# Reshaping a minibinder against a Dracunculus medinensis protein-disulfide reductase

The binder covers a mixed surface on the protein-disulfide reductase of Dracunculus medinensis, where strand residues lie beside a proline-containing loop and part of a helix. It is a 70-residue minibinder that meets this patch mainly through its first two helices. All structures and binding outcomes here are computed, not measured.

Target sequence: LLYFSSGWCGYCKLFTPKLKKWYEEAGKKEGIEIIWISRDRAAEDQVEYYEKSLPNVPYIPFGDNHIQELLTKYKVKTIPAAMLVNNEGEVVEMDARNKIEVNDMKNTFVYECIFV

Starting binder: PASAYAGSPRYRSAVEILRQRLRHGAEAGEDDLPDESLVRRLMAIARVLGFSRSDAREIAEEVLREFRSQ

This is the structural model for those sequences.
């Protein structure tokens, strides 16, 4: 699951706790991998938001070209954004944010080591 | 050739992201998982970052070997 957010984003502050709860209760046990892609404006802001609010998941370091590459590839226009992708990087759920908000464990139940 | 990859910003970034993933997994008790299971999880991350399947496996195996040696 690719998660795009930032500490300055009000909607992200509301959604991130829901994502963390879902990951700890279901997503981790189902083998779902999360990568956090920060839209924070400074490296210290990125680390601060990560330490305060994100689950223990990998994130792309500040200034890394992968941040813009993923934004472009997955056509991310607004944050928070969450997308379920498979092991080949293909989108299998464009609106994983909505599914996580309703806490629908059956709809997020992935049997493969799909990264979304 | 591997040393040339080791100098690449994309490669170094991917290695650090995979290191993060293994550290988080160790905190969650994944130390008992088979190596092949961890390699596949790491490969999924590297594949999303744009590496070929062969490069993704090579990076994943190297990072896991490094992690296990600690």
């Amino acid at each position: 699951l690719l998660y795009f957010s930032s500490g300055w984003c009000g909607y992200c502050k509301l959604f991130t706790p829901k994502l963390k709860k879902w990951y700890e209760e279901a997503g981790k046990k189902e083998g779902i991998e999360i990568i956090w892609i920060s839209r924070d404006r400074a490296a210290e802001d990125q680390v601060e938001y990560y330490e305060k609010s994100l689950p223990n998941v990998p994130y792309i370091p500040f200034g890394d070209n992968h941040i813009q590459e993923l934004l472009t590839k997955y056509k991310v226009k607004t944050i928070p954004a969450a997308m379920l992708v498979n092991n080949e990087g293909e989108v299998v759920e464009m609106d994983a944010r909505n599914k996580i908000e309703v806490n629908d464990m059956k709809n997020t139940f992935v049997y493969e080591c799909i990264f979304v | 050739p591997a040393s040339a990859y080791a100098g690449s910003p994309r490669y170094r970034s991917a290695v650090e992201i995979l290191r993060q993933r293994l550290r988080h997994g160790a905190e969650a008790g994944e130390d008992d998982l088979p190596d092949e299971s961890l390699v596949r999880r790491l490969m999924a991350i590297a594949r999303v970052l744009g590496f070929s399947r062969s490069d993704a496996r090579e990076i994943a195996e190297e990072v896991l070997r490094e992690f296990r040696s600690q």

At the start, binder helix 1 follows the target loop from N56 to D64, while helix 2 lies against target L2, I35 and H66.

## S13T and R47F

The binder is changed by S13T and R47F, and predicted binding improves. In helix 1, threonine keeps serine's hydrogen bond to target D64, adds one to H66 and rests against both. In helix 2, position 47 trades a salt bridge with target E88 for contact with N87. Binder R10 loses its hold on target H66 and E69. Either replacement could supply the gain, and both carry forward.

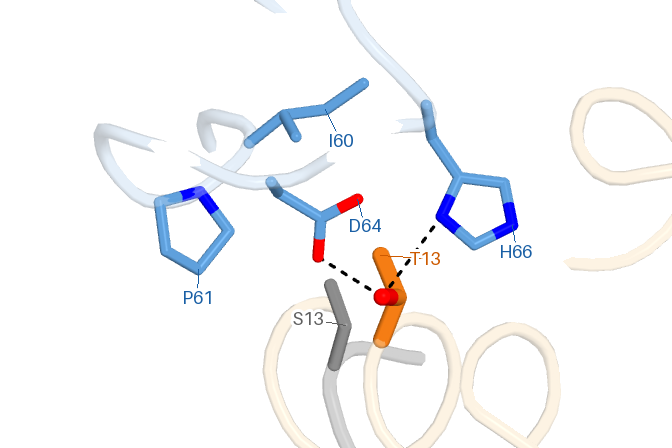
S13T beside target D64 and H66, with the old side chain gray, the new one orange and target residues blue. Each close-up shows one of several predicted models, with close polar atoms joined by dashes; only those that persist from model to model count as bonds in the text.

## E16R and V48F

The E16R, V48F mutant has lower predicted affinity than the best design so far. Position 16 meets target P61 with either charge. Phenylalanine at 48 keeps target L2 and I35 but loses L70, suggesting that a ring fits this hydrophobic patch less well than valine.

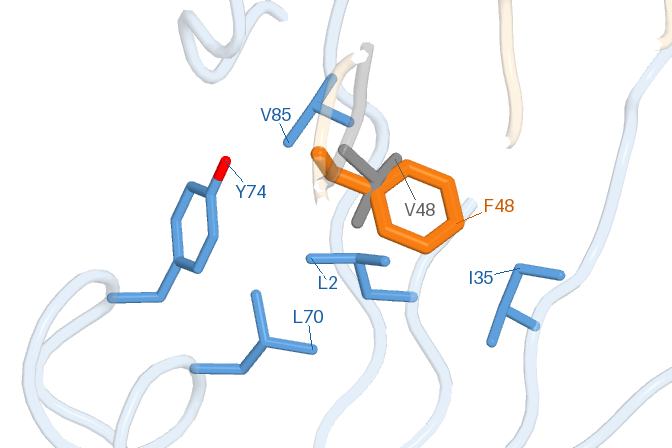
V48F among target L2, I35 and L70.

## H24N and L49F

H24N with L49F is favorable for modelled binding. Asparagine gives up histidine's contacts with target Y50 and V57 and makes backbone-mediated hydrogen bonds with N56. Where leucine met only target H66, phenylalanine also reaches I60, plausibly filling the space between them. Both replacements stay.

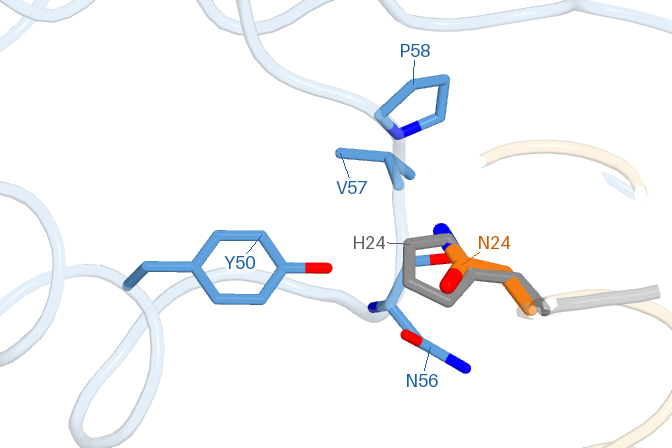
H24N near target Y50, N56 and V57.

## P9M, I17V, R21L and V48L

The predicted outcome of P9M, I17V, R21L and V48L is a loss. Position 9 remains peripheral, and valine at 17 only grazes residues that isoleucine pressed against. Leucine at 21 cannot keep the salt bridge to target E33, and leucine at 48 loses target L70, as phenylalanine did. Any of these losses could contribute.

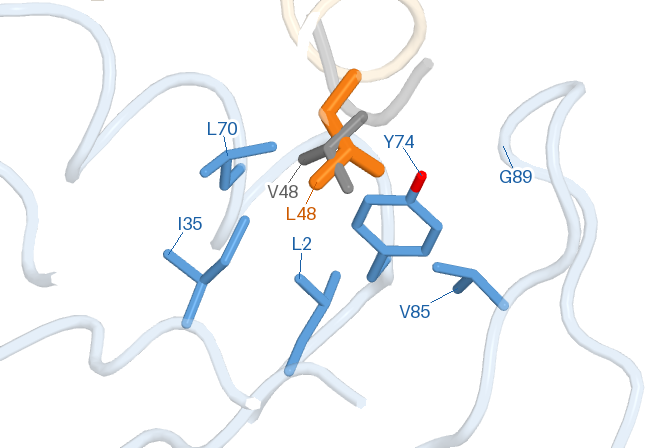
V48L among target L2, I35 and L70.

## R10E and S37E

R10E and S37E leave predicted binding about as it is and are not kept. Position 10 only brushes target H66 with either charge, and position 37 has no lasting contact, which probably explains the indifference.

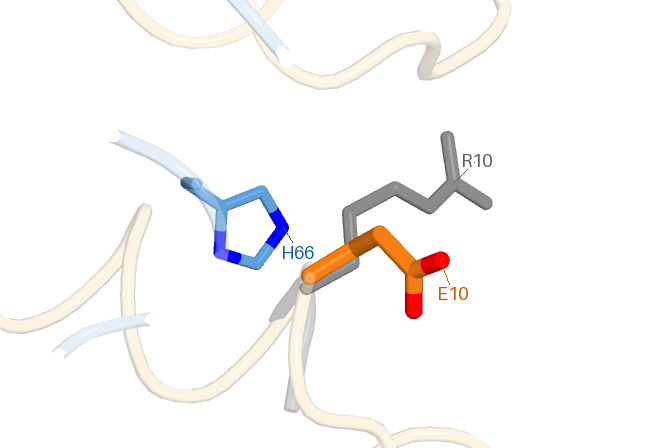
R10E beside target H66.

## R10Q and R21W

After R10Q and R21W, the binder is expected to lose affinity. Position 10 stays marginal. Tryptophan spreads over target N56, V57 and P58 and hydrogen-bonds to the N56 backbone, but abandons E33. The new contacts apparently do not repay the lost salt bridge.

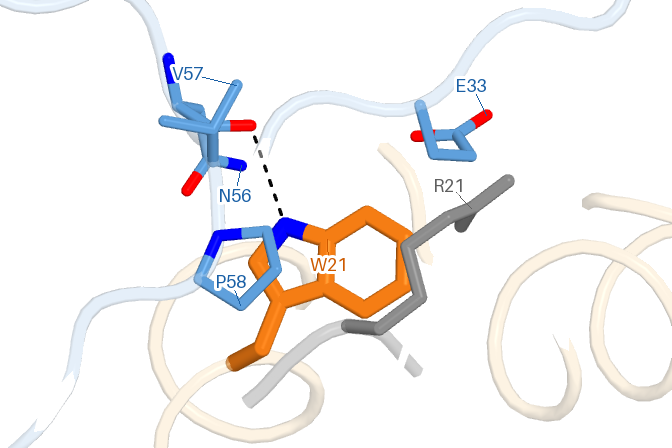
R21W with target E33, N56, V57 and P58.

## R10Y, I17A, A44L and R53F

The binder takes R10Y, I17A, A44L and R53F, and predicted binding suffers badly. The complex cannot be modelled reliably, so there are no new contacts to read. Alanine would remove much of the side chain covering target I35, P58 and I60, but that explanation is conjecture.

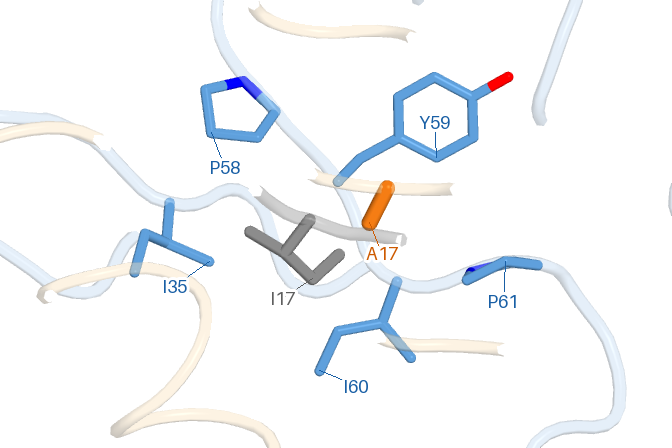
I17A with target I35, P58 and I60.

## P1S, S8T, L18S and L33W

The mutant carrying P1S, S8T, L18S and L33W has higher predicted affinity and becomes the best design so far. Of these, only the loop tryptophan makes steady contact, laying its broad ring against target K28. Binder R40 and R41 also gain contacts with target V116 and G31, respectively. The tryptophan is a tempting explanation, but it is never tested alone.

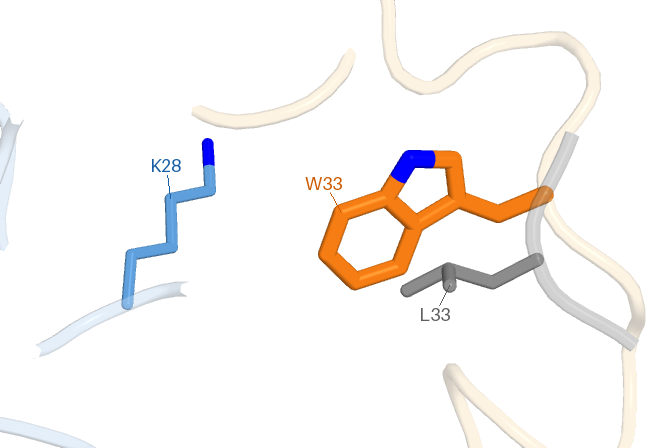
L33W beside target K28.

## I17M and R53L

I17M with R53L is roughly neutral for predicted binding, and neither is retained. Methionine covers target P58, Y59 and I60 as isoleucine did, a conservative hydrophobic exchange. In helix 3, leucine loses arginine's contact with target V116 at no evident net cost.

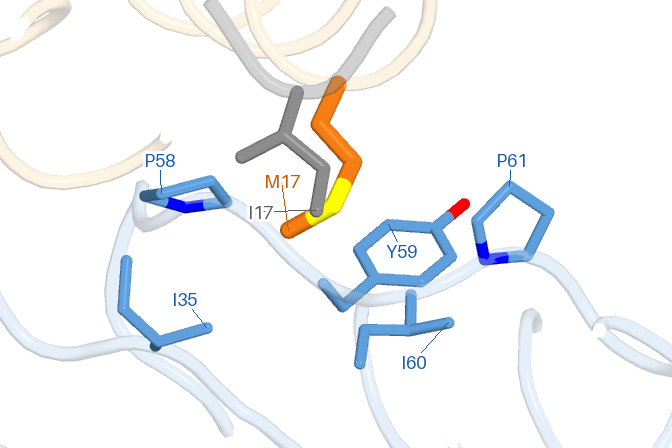
I17M against target P58, Y59 and I60.

## I17V and S69N

The computed result of I17V and S69N is an improvement, and both carry forward. Valine keeps target P58 and exchanges Y59 and I60 for I35, while binder Q20 takes up target Y59 and binder F49 takes up I60. Position 69 stays off the interface, so the likelier cause is that valine lets its neighbors settle. Its earlier appearance in a losing mutant involved different companions and a different background.

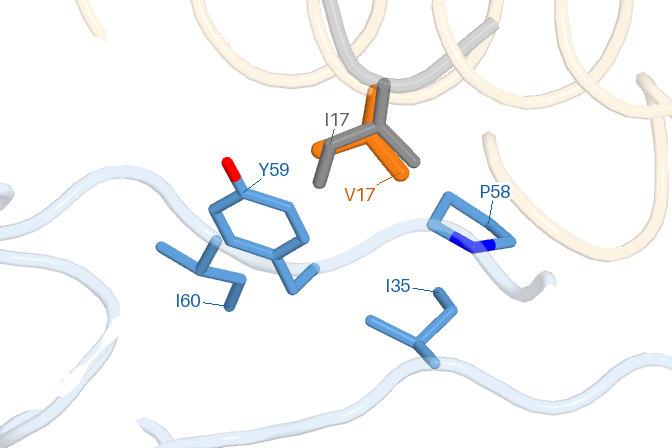
I17V among target I35, P58, Y59 and I60.

## R10Y and R40I

R10Y and R40I greatly weaken predicted binding. Tyrosine gains contact with target H66 and a hydrogen bond to E69, but isoleucine loses arginine's contact with target V116. Binder W33 and R41 both release target K28, and loosening that edge may outweigh anything tyrosine adds.

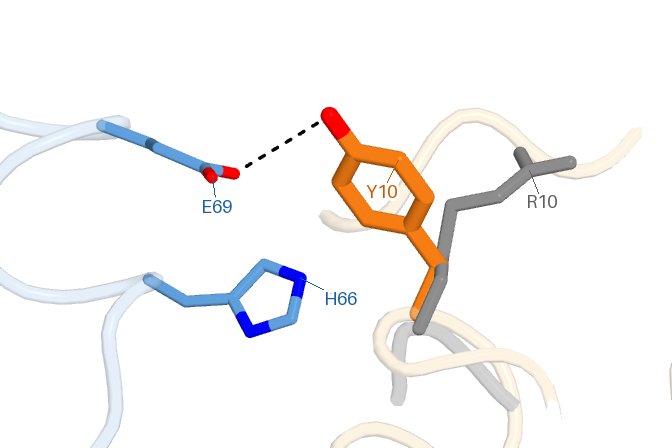
R10Y beside target H66 and E69.

## N24G and E27L

After N24G and E27L, the binder is expected to gain affinity, and both are kept. The contacts do not explain this: glycine gives up the hydrogen bonding and close contact with target N56, and position 27 merely skims that residue before and after.

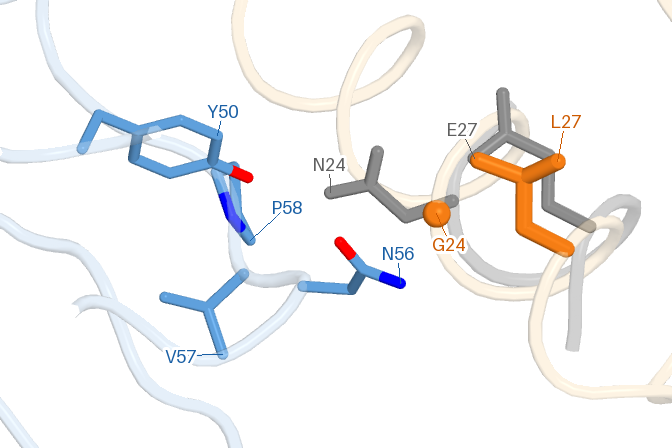
N24G and E27L near target Y50, N56 and V57.

## V17I and F49W

The binder is altered by V17I and F49W, and modelled binding declines. Isoleucine adds target Y59 and I60, and tryptophan adds I35, yet binder T13 no longer nestles against target D64 and H66. Two enlarged side chains around target I60 may displace it.

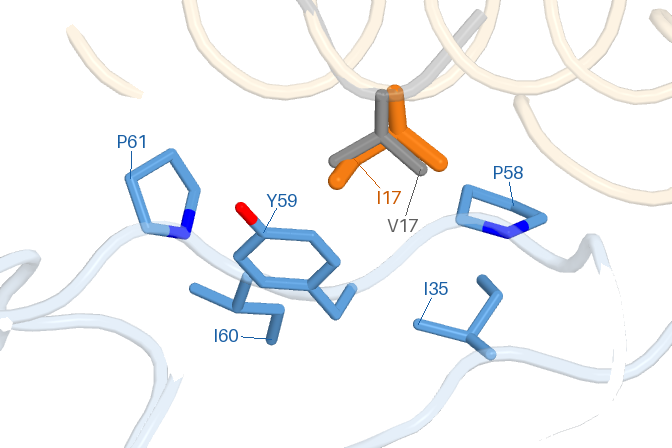
V17I among target I35, P58, Y59 and I60.

## R10N and E16H

The R10N, E16H mutant has lower predicted affinity than the best design so far. Two glancing contacts become firmer, with asparagine hydrogen-bonding to target H66 and histidine resting on P61, so the contacts offer no clear reason for the decline.

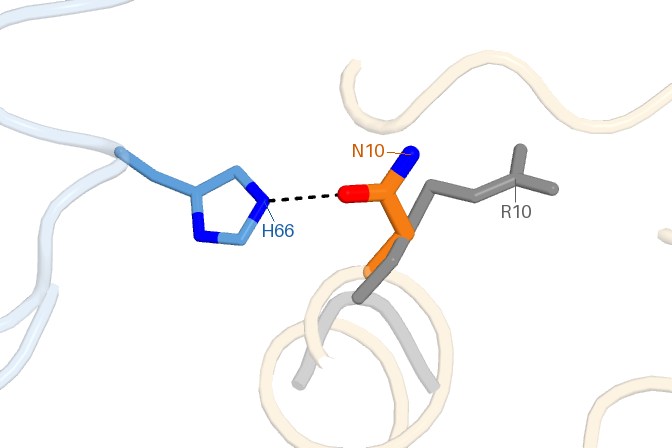
R10N beside target H66.

## R21D and F49M

R21D with F49M is strongly unfavorable for predicted binding. Aspartate removes the salt bridge to target E33 and may repel that carboxylate. Methionine keeps target H66 but loses I60, and binder V17 comes away from target I35 and P58. Both charge pairing and hydrophobic fit seem to suffer.

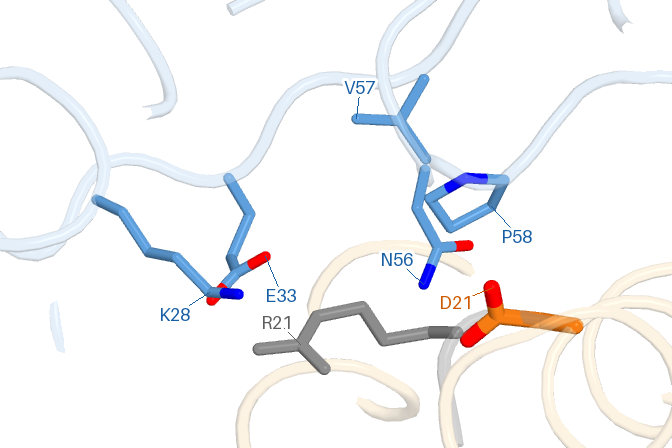
R21D near target E33 and P58.

## V17I and F49L

The predicted outcome of V17I and F49L is a large loss. Isoleucine shifts from target I35 toward I60 and P61, while leucine retains only H66. The earlier V17I mutant with tryptophan at 49 loses less, suggesting that a ring reaching target I60 serves better here than leucine.

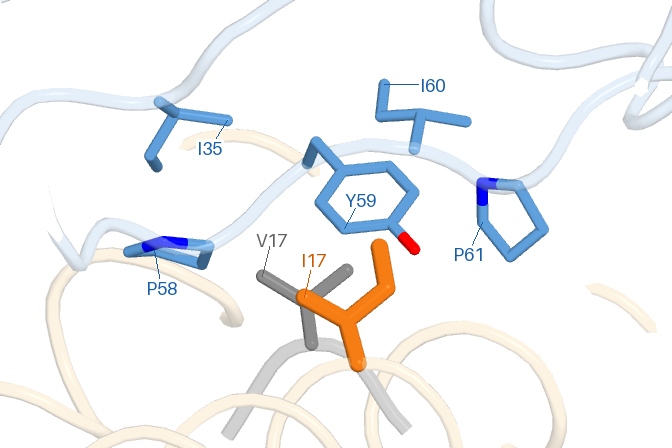
V17I with target I35, P58, I60 and P61.

## E16D and F49Y

E16D and F49Y sharply weaken modelled binding. The shorter aspartate loses a faint contact with target P61. Tyrosine keeps phenylalanine's contacts and hydrogen-bonds to target D64, while binder T13 loses its own bond to D64 and its fit against D64 and H66. The added hydroxyl plausibly competes with threonine.

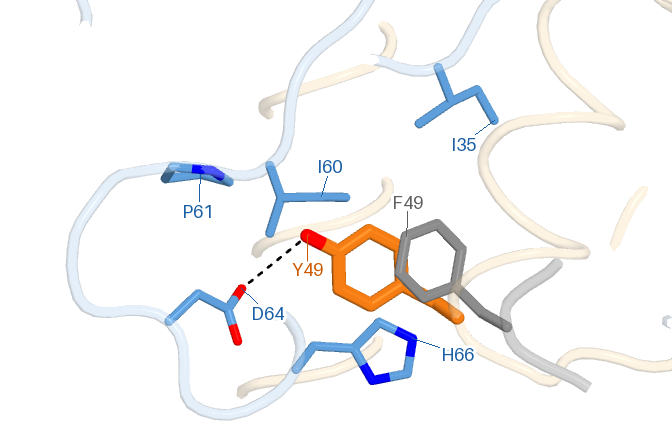
F49Y among target I60, D64 and H66.

## R41Q, F47Y, F49V and R53K

After R41Q, F47Y, F49V and R53K, expected affinity falls steeply. Glutamine loses arginine's salt bridge to target E33 and its hydrogen bond to the K28 backbone. Valine loses target I60 and hardly reaches H66. Tyrosine extends over target E88 and G89, and lysine pairs with E88, but these additions evidently do not compensate.

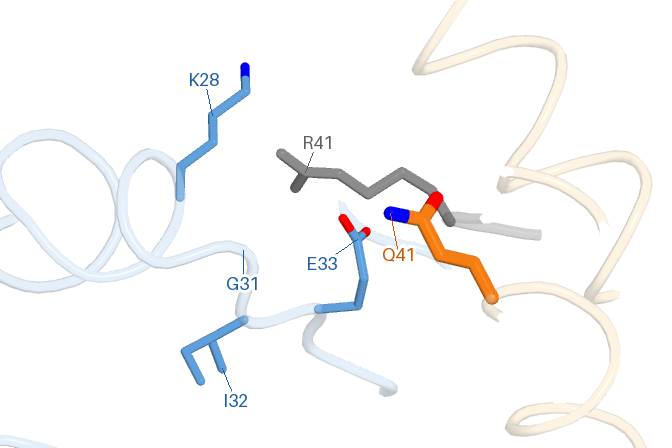
R41Q near target K28, G31 and E33.

## The resulting design

The best design overall is the one produced by N24G and E27L. Relative to the start it carries P1S, S8T, S13T, I17V, L18S, H24G, E27L, L33W, R47F, L49F and S69N. Its predicted binding is far better, and its interface is modelled with confidence.

Final binder: SASAYAGTPRYRTAVEVSRQRLRGGALAGEDDWPDESLVRRLMAIAFVFGFSRSDAREIAEEVLREFRNQ

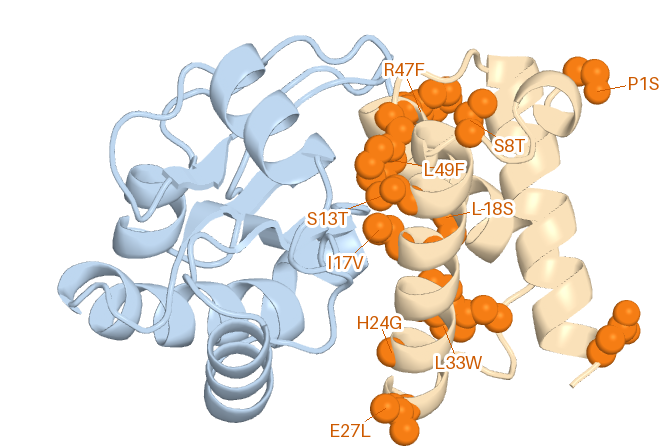
The final complex, with the target pale blue, the binder pale orange and side chains that differ from the start as orange spheres.

## What this target wants

The predictions favor a closely fitted hydrophobic center, though replacements always come in groups and individual preferences are inferred. Binder F49 spans target I60 and H66, V17 covers target I35 and P58, and V48 fits target L2, I35 and L70, with binder I45 alongside. Every mutant that replaces F49 or enlarges V48 fares worse. Position 17 accepts several aliphatic side chains, with valine favored in the final setting.

Around this center, the predictions favor threonine at 13 bonding to target D64, glutamine at 20 (never varied) bonding to the target Y59 backbone, and arginines at 21 and 41 pairing with target E33. Binder E30 and W33 engage target K28, and binder F47 rests on target N87.

The changes to avoid are those that break the salt bridges to target E33, release target K28 or dislodge binder T13. Extra contacts from binder positions 10 and 16 bring no evident benefit: on this surface, added contact at the rim does not reliably improve predicted binding.